The starting design is a 92-residue helical minibinder that lays its third and fourth helices against the target, a phospholipase C/D domain-containing protein from Bacillota. Every structure and effect described here is computed, with no experiment to confirm it.

Target sequence: MPGYILHLTAAQMFLKTQKGQEFLKTKQDKNDFLIGNLLPDTTKIKARSHFRDPKYHDRMIEYPETSWFIKKYKHLLSNSSVVGYLFHLYIDRRFFKYYMPRIVEFRNAQDEREERRDMVKDVLLKRTGQRLSKQDFFSEKYYYGDYTKMNMYLVNRYQIPTTLDPNISNIGIKEVDYEDVKQVLKELKTYLKVPEDAVKNVRVFDVEDLLFFLENAVNEFKI

Starting binder: LSPSEKEINAYVKEMMKLAEKEDPKDAKEIIKLMKKLIKVVKKHGIGNMKEDLMDLIAWIVDYARFLEKKGELKYRREISKLIKELYDLVMQ

Computed backbone of the complex, before any changes:
């Protein structure tokens, strides 16, 4: 799921739950959890950092195998940044497995439902009935642009911290370099240069439907 | 490292270097090296190289997506076939 701010939105939702408050008690715990939510996207090699099953690498929809992360790092799950990493993977899994298929269909040249990336020609937006080429859908004009348009609205609505302390220790996560989060925090500042009312111009998402889905996913998260 | 593990490691390192460069001209060489690696793995097994091979697979998956963006669909498709074959061998 592209969108650092959308991941931080889900993370803020979790911090407001009773479970989140009980697990993440200190200011440092909350900071480290939020940094952890940025970590999987800090690396170039997303399949590695997102624990994706290579059996499905040629599918249009892929999602994390969160159980593989848990098995590998169970001994570290008392650490707030490690739980933040897992939470990011969990939200990606819920979004791509359950939400993405509710809002789009991928179609081949024969206008049949298609799972193979190289066979997809069109994307059908279920909400509007609009058909887009694969290239147009995955562009700043549509899918990726919608994340940008939501950024300032989400920051204001969920009181997302715009300043985080990146100087936290990696206690054993091999898939990312924690130092790379510093560059992500610099990039986040540029993503906030969008007017709050740009959210009115989203073309793919129903924002309230998306946020309702995320709230439900957050409430189902288990450590 | 055993002799076969040393050979696997050499293929892994070379292919990760090529994949990191993100040059579509390297697709034929990556395919050649993957086929050679698969032969070694079929003959000798993976030994203790599971983590290194899974890292390689992740790098090659990323490279295959790069080829897709560049419109190199024939190479993308061949590499995808080899990814699945190597993955099956690693996980058996």

Binder helix 3 runs across target I45, A47 and R48 and reaches target R117 at its far end. Helix 4 joins it around the target loop that carries P54 and H57. Each design below is made from the best one so far, the incumbent, and compared with it.

The first design makes I57V in helix 3, where the isoleucine rests against target P54. Predicted affinity is essentially unchanged, and I57 stays. Valine still reaches the proline, so the extra carbon of isoleucine seems to add little.

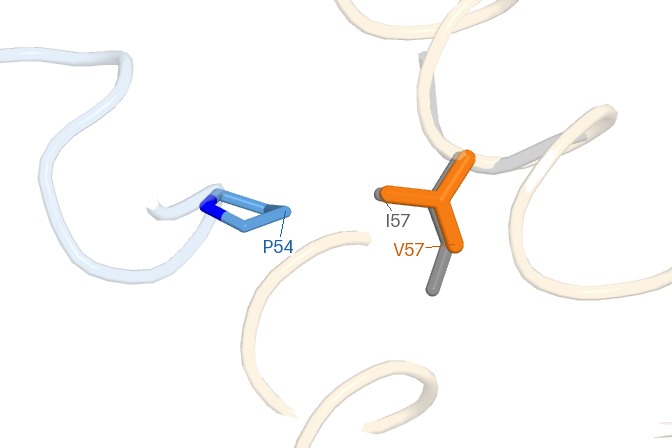
I57V beside target P54, with the old side chain in gray, the new one in orange and target residues in blue. Only one of the repeated predictions is pictured each time, with dashes for its possible hydrogen bonds; the discussion ignores those that don't recur across predictions.

S80F changes a helix 4 serine that lies against target H57 and hydrogen-bonds to it. Predicted affinity falls sharply, and the edit is dropped. The binder can no longer be placed reliably, so there are no new contacts to interpret. A phenyl ring cannot make the serine's hydrogen bond and is probably too large for the space.

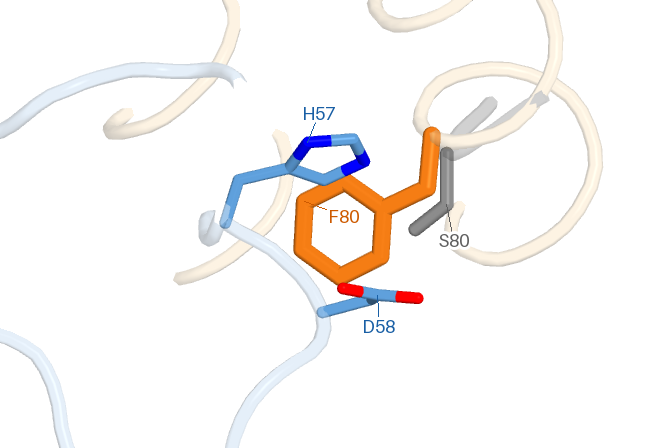
S80F with target H57 and D58.

W59Y swaps the aromatic residue in helix 3 that leans on target I45. The edit is predicted to be advantageous, and this design becomes the incumbent. Tyrosine touches the same isoleucine, so the contacts alone don't explain the gain, though the smaller ring may fit there more easily.

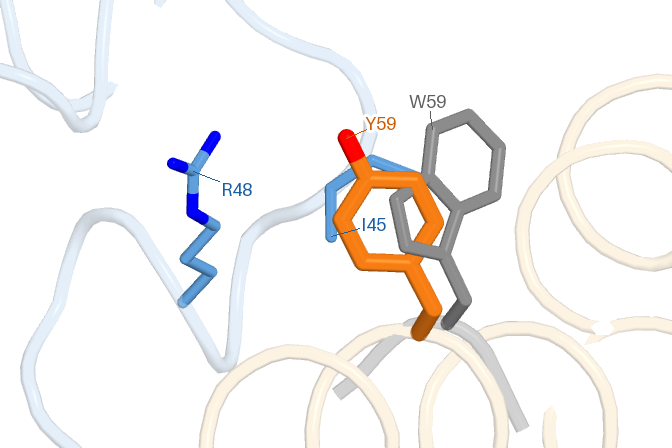
W59Y with target I45 and R48.

V61A shortens a helix 3 side chain in contact with target H57. Predicted affinity is lower, so valine is kept. Alanine still meets the histidine, but presumably buries less of its ring.

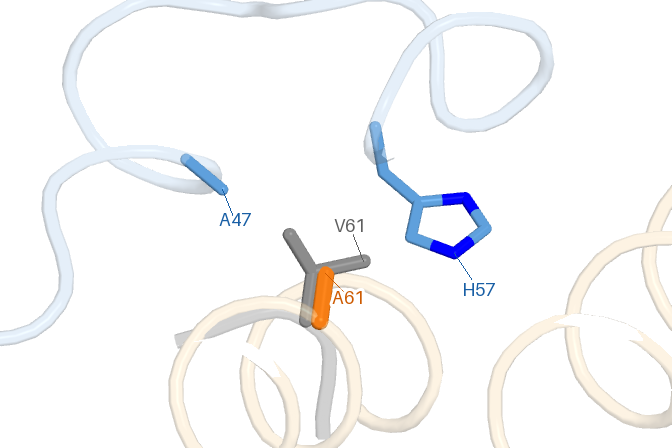
V61A with target A47 and H57.

D55E lengthens the helix 3 aspartate that sits against target R48 and forms a salt bridge with it. Predicted affinity decreases, and the incumbent stands. Glutamate keeps both the contact and the bridge, leaving no obvious cause. One possibility is that a longer, more flexible chain costs more to hold in place.

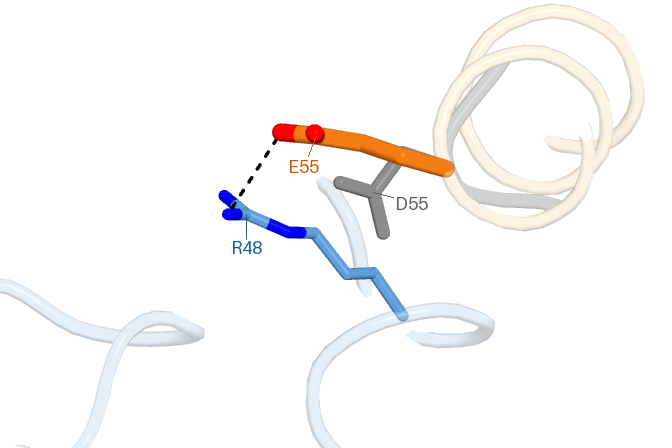
D55E next to target R48.

D62E makes the same substitution further along helix 3, at an aspartate that touches target I45. Predicted affinity rises substantially, and the edit is carried forward with Y59. Binder E62 keeps the I45 contact, extends to target A47 and hydrogen-bonds to the backbone of target K46 and A47. The added methylene probably brings the carboxylate within reach of backbone NH groups at the start of a target helix, a favorable place for a negative charge.

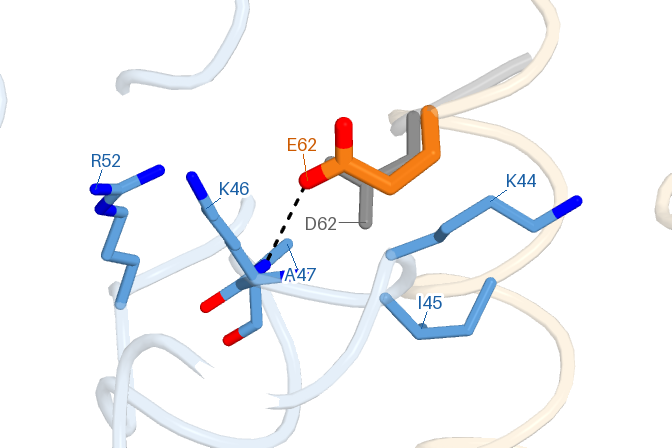
D62E with target K44, I45, K46, A47 and R52.

Y59L puts an aliphatic side chain in place of the tyrosine lying on target I45. This is predicted to be damaging, and tyrosine remains. Leucine still touches I45, but binder E62 no longer nestles against target A47. With tyrosine ahead of both tryptophan and leucine, a single aromatic ring seems the best fit, and it may help position the nearby glutamate.

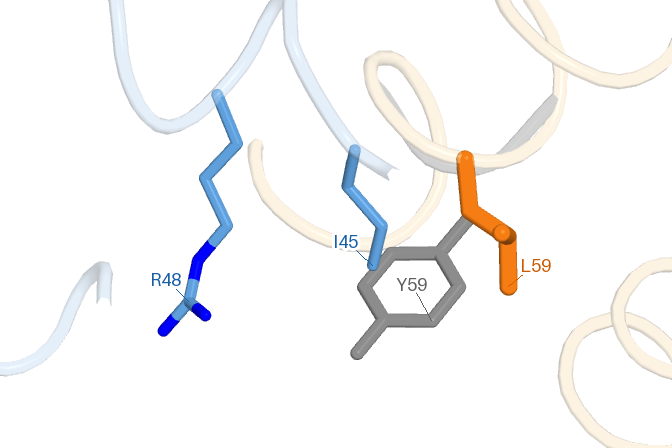
Y59L with target I45 and R48.

In helix 4, I83Y replaces an isoleucine that borders target H57. Predicted affinity falls, so the edit is set aside. Tyrosine keeps that contact, but binder S80 loses its hydrogen bond to H57, binder V61 leaves target A47, and binder R77 loses its salt bridge to target D118. Meanwhile binder R65 gains a hydrogen bond to the H57 backbone, and binder E51 pairs with target K174 while nearing the like-charged E175. Such scattered changes suggest that the large ring shifts how the binder sits.

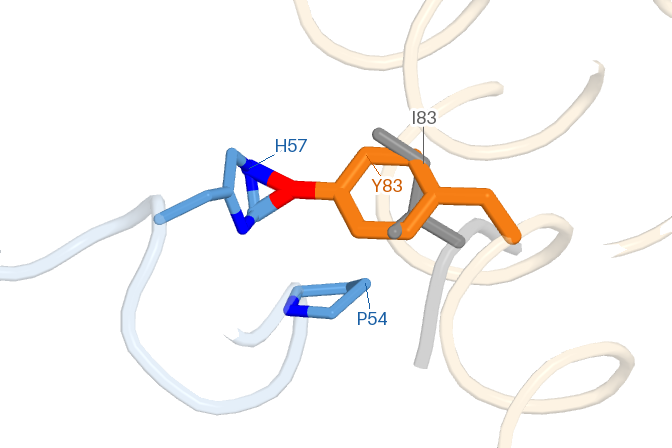
I83Y with target P54 and H57.

The next design combines R65W, R76N and S80T. Binder R65 forms a salt bridge with the target's E62 but lies near the positive target residues R52 and R117. Binder R76 is also near R117, and S80 hydrogen-bonds to target H57. Predicted affinity is lower for the combination, and none of it is kept.

W65 touches target E62 and hydrogen-bonds to the H57 backbone, N76 has no lasting partner, and T80 meets H57 without the serine's hydrogen bond. Binder R77 also loses its bridge to target D118, and binder K84 its contact with H57. Disturbance around the histidine is a plausible cause, but no single edit can be blamed.

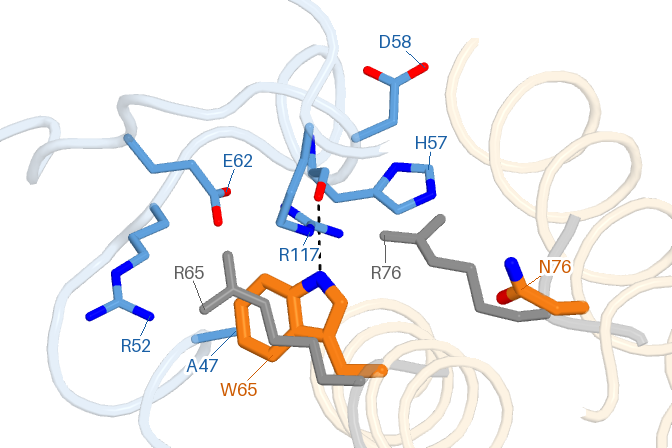
R65W and R76N with target residues including R52, H57, E62 and R117.

R77K exchanges the helix 4 arginine that pairs with target D118 for another positive residue. The edit is predicted to be tolerated, with no gain to displace the incumbent. Lysine makes no persistent target contact, which suggests that this salt bridge contributes little.

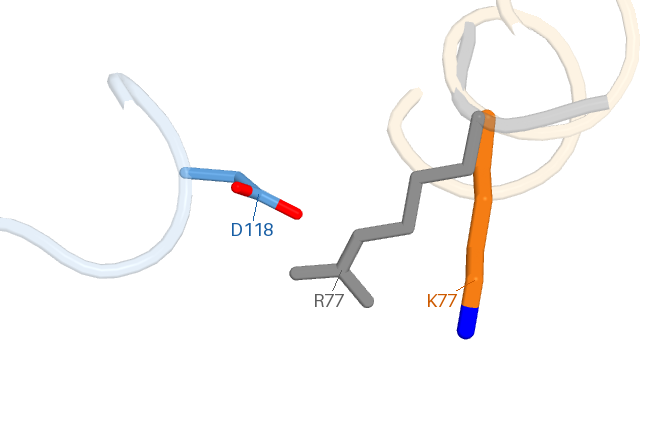
R77K near target D118.

A58Q enlarges a helix 3 alanine tucked against target A47 and R48. Predicted affinity holds about level, and alanine stays. Glutamine keeps those contacts, reaches target P54 and hydrogen-bonds to the backbone of target A47 and R52, while binder E62 loses its bond to the target K46 backbone. The gains and the loss may roughly cancel.

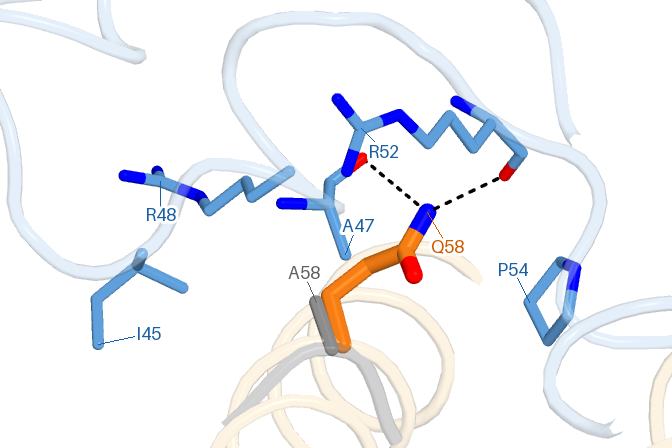
A58Q among target I45, A47, R48, R52 and P54.

Another design brings together D55E, R76N and R77Y. In the incumbent, D55 pairs with target R48, R76 lies near target R117, and R77 pairs with target D118. Predicted affinity decreases, and all three edits are discarded. E55 keeps its bridge, neither N76 nor Y77 settles against the target, and binder S80 sits less snugly on target H57. D55E was unfavorable alone and could account for the decline, though the other edits may contribute.

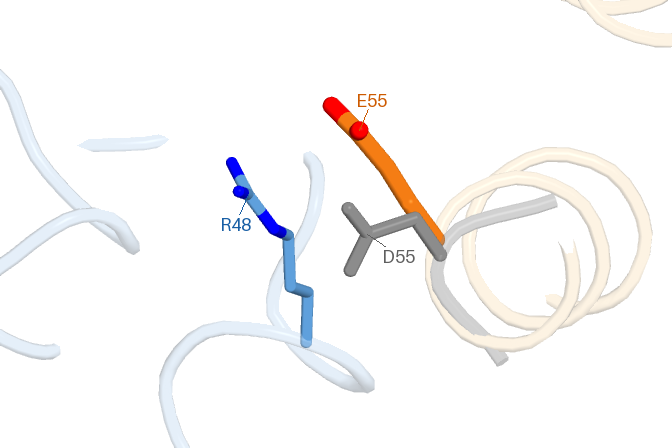
The D55E edit of this design with target R48.

D55T removes the charge from that same aspartate facing target R48. There is little change in predicted affinity, so D55 is retained. Threonine touches the arginine without a salt bridge, and binder E51 moves near the like-charged target E175. Since neutral threonine is tolerated and glutamate does worse, a short side chain appears to matter more here than a negative charge.

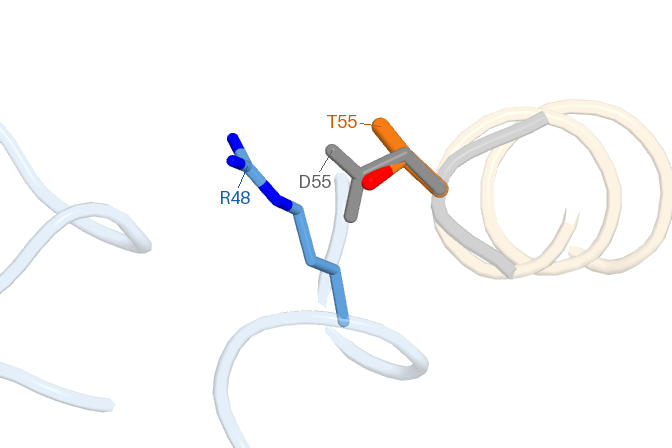
D55T next to target R48.

I57L, R65H and R76Y are then made together. Binder I57 rests on target P54, R65 bridges to target E62 while close to target R52 and R117, and R76 also neighbors R117. Predicted affinity increases, making this the incumbent.

L57 stays on P54, H65 lies against R117 and hydrogen-bonds to the target H57 backbone, and Y76 meets target D118. Binder V61 trades its contact with target A47 for one with P54, and binder E51 pairs with target K174, close to E175. Replacing repelled arginines with rings that make contacts plausibly helps, but the credit belongs to the set. The earlier design with W65, N76 and T80 also removed both arginines and did worse, so charge relief does not guarantee a gain.

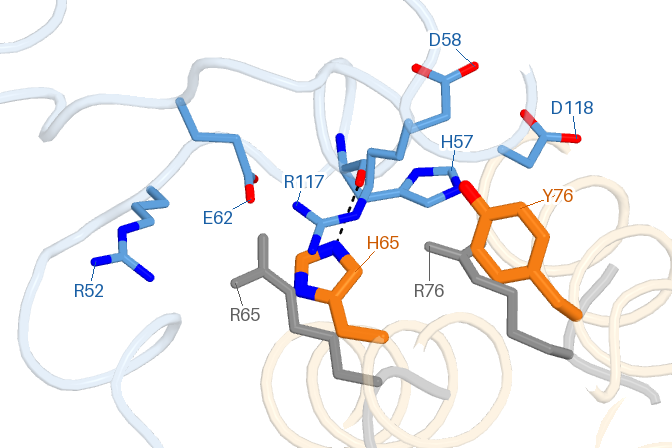
R65H and R76Y with target R52, H57, D58, E62, R117 and D118.

V12I alters a helix 1 valine that has no regular contact with the target. Predicted affinity is about the same, and the incumbent is unchanged. Isoleucine is likewise off the interface. Binder E51 loses its bridge to target K174, which suggests that this pairing is dispensable too.

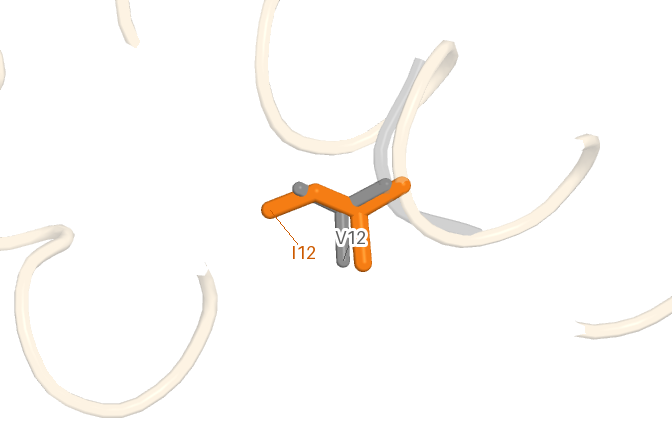
V12I, with no target residue close enough to be drawn.

The best design overall carries I57L, W59Y, D62E, R65H and R76Y. Its predicted affinity is much higher than that of the starting design, and its interface is modelled with confidence.

Final binder: LSPSEKEINAYVKEMMKLAEKEDPKDAKEIIKLMKKLIKVVKKHGIGNMKEDLMDLLAYIVEYAHFLEKKGELKYYREISKLIKELYDLVMQ

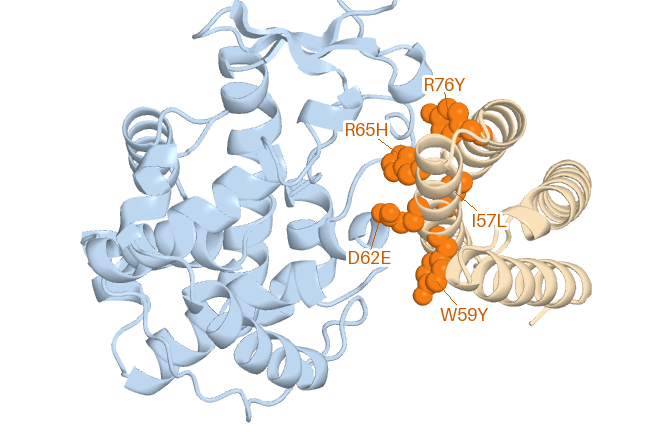
The whole final complex, with the target in pale blue, the binder in pale orange and side chains that differ from the start as orange spheres.

For this target, the predictions favor a close fit of helix 3 to the stretch from I45 to R48. The clearest preference is for glutamate at binder position 62, long enough to reach the target backbone around A47. Alongside it they favor tyrosine at 59 over target I45, and a short residue, aspartate or threonine, at 55 against target R48. Position 58 accepts alanine or glutamine.

Around target P54 and H57, the favored binder has a branched aliphatic residue at 57, valine at 61, isoleucine at 83 and a small, hydrogen-bonding serine at 80. Binder K84 and Y87 also contact this loop, and E68 pairs with target R117 and K134, but these positions were not varied. Near target R117 and D118, binder H65 and Y76 are favored as a set with L57.

The predictions argue most strongly against bulk at binder position 80, and also against tyrosine at 83, alanine at 61, leucine at 59 and glutamate at 55. The salt bridges from binder 55 and 77 can each be lost at little predicted cost, so side-chain size and reach deserve more attention here than the mere presence of a charge pair.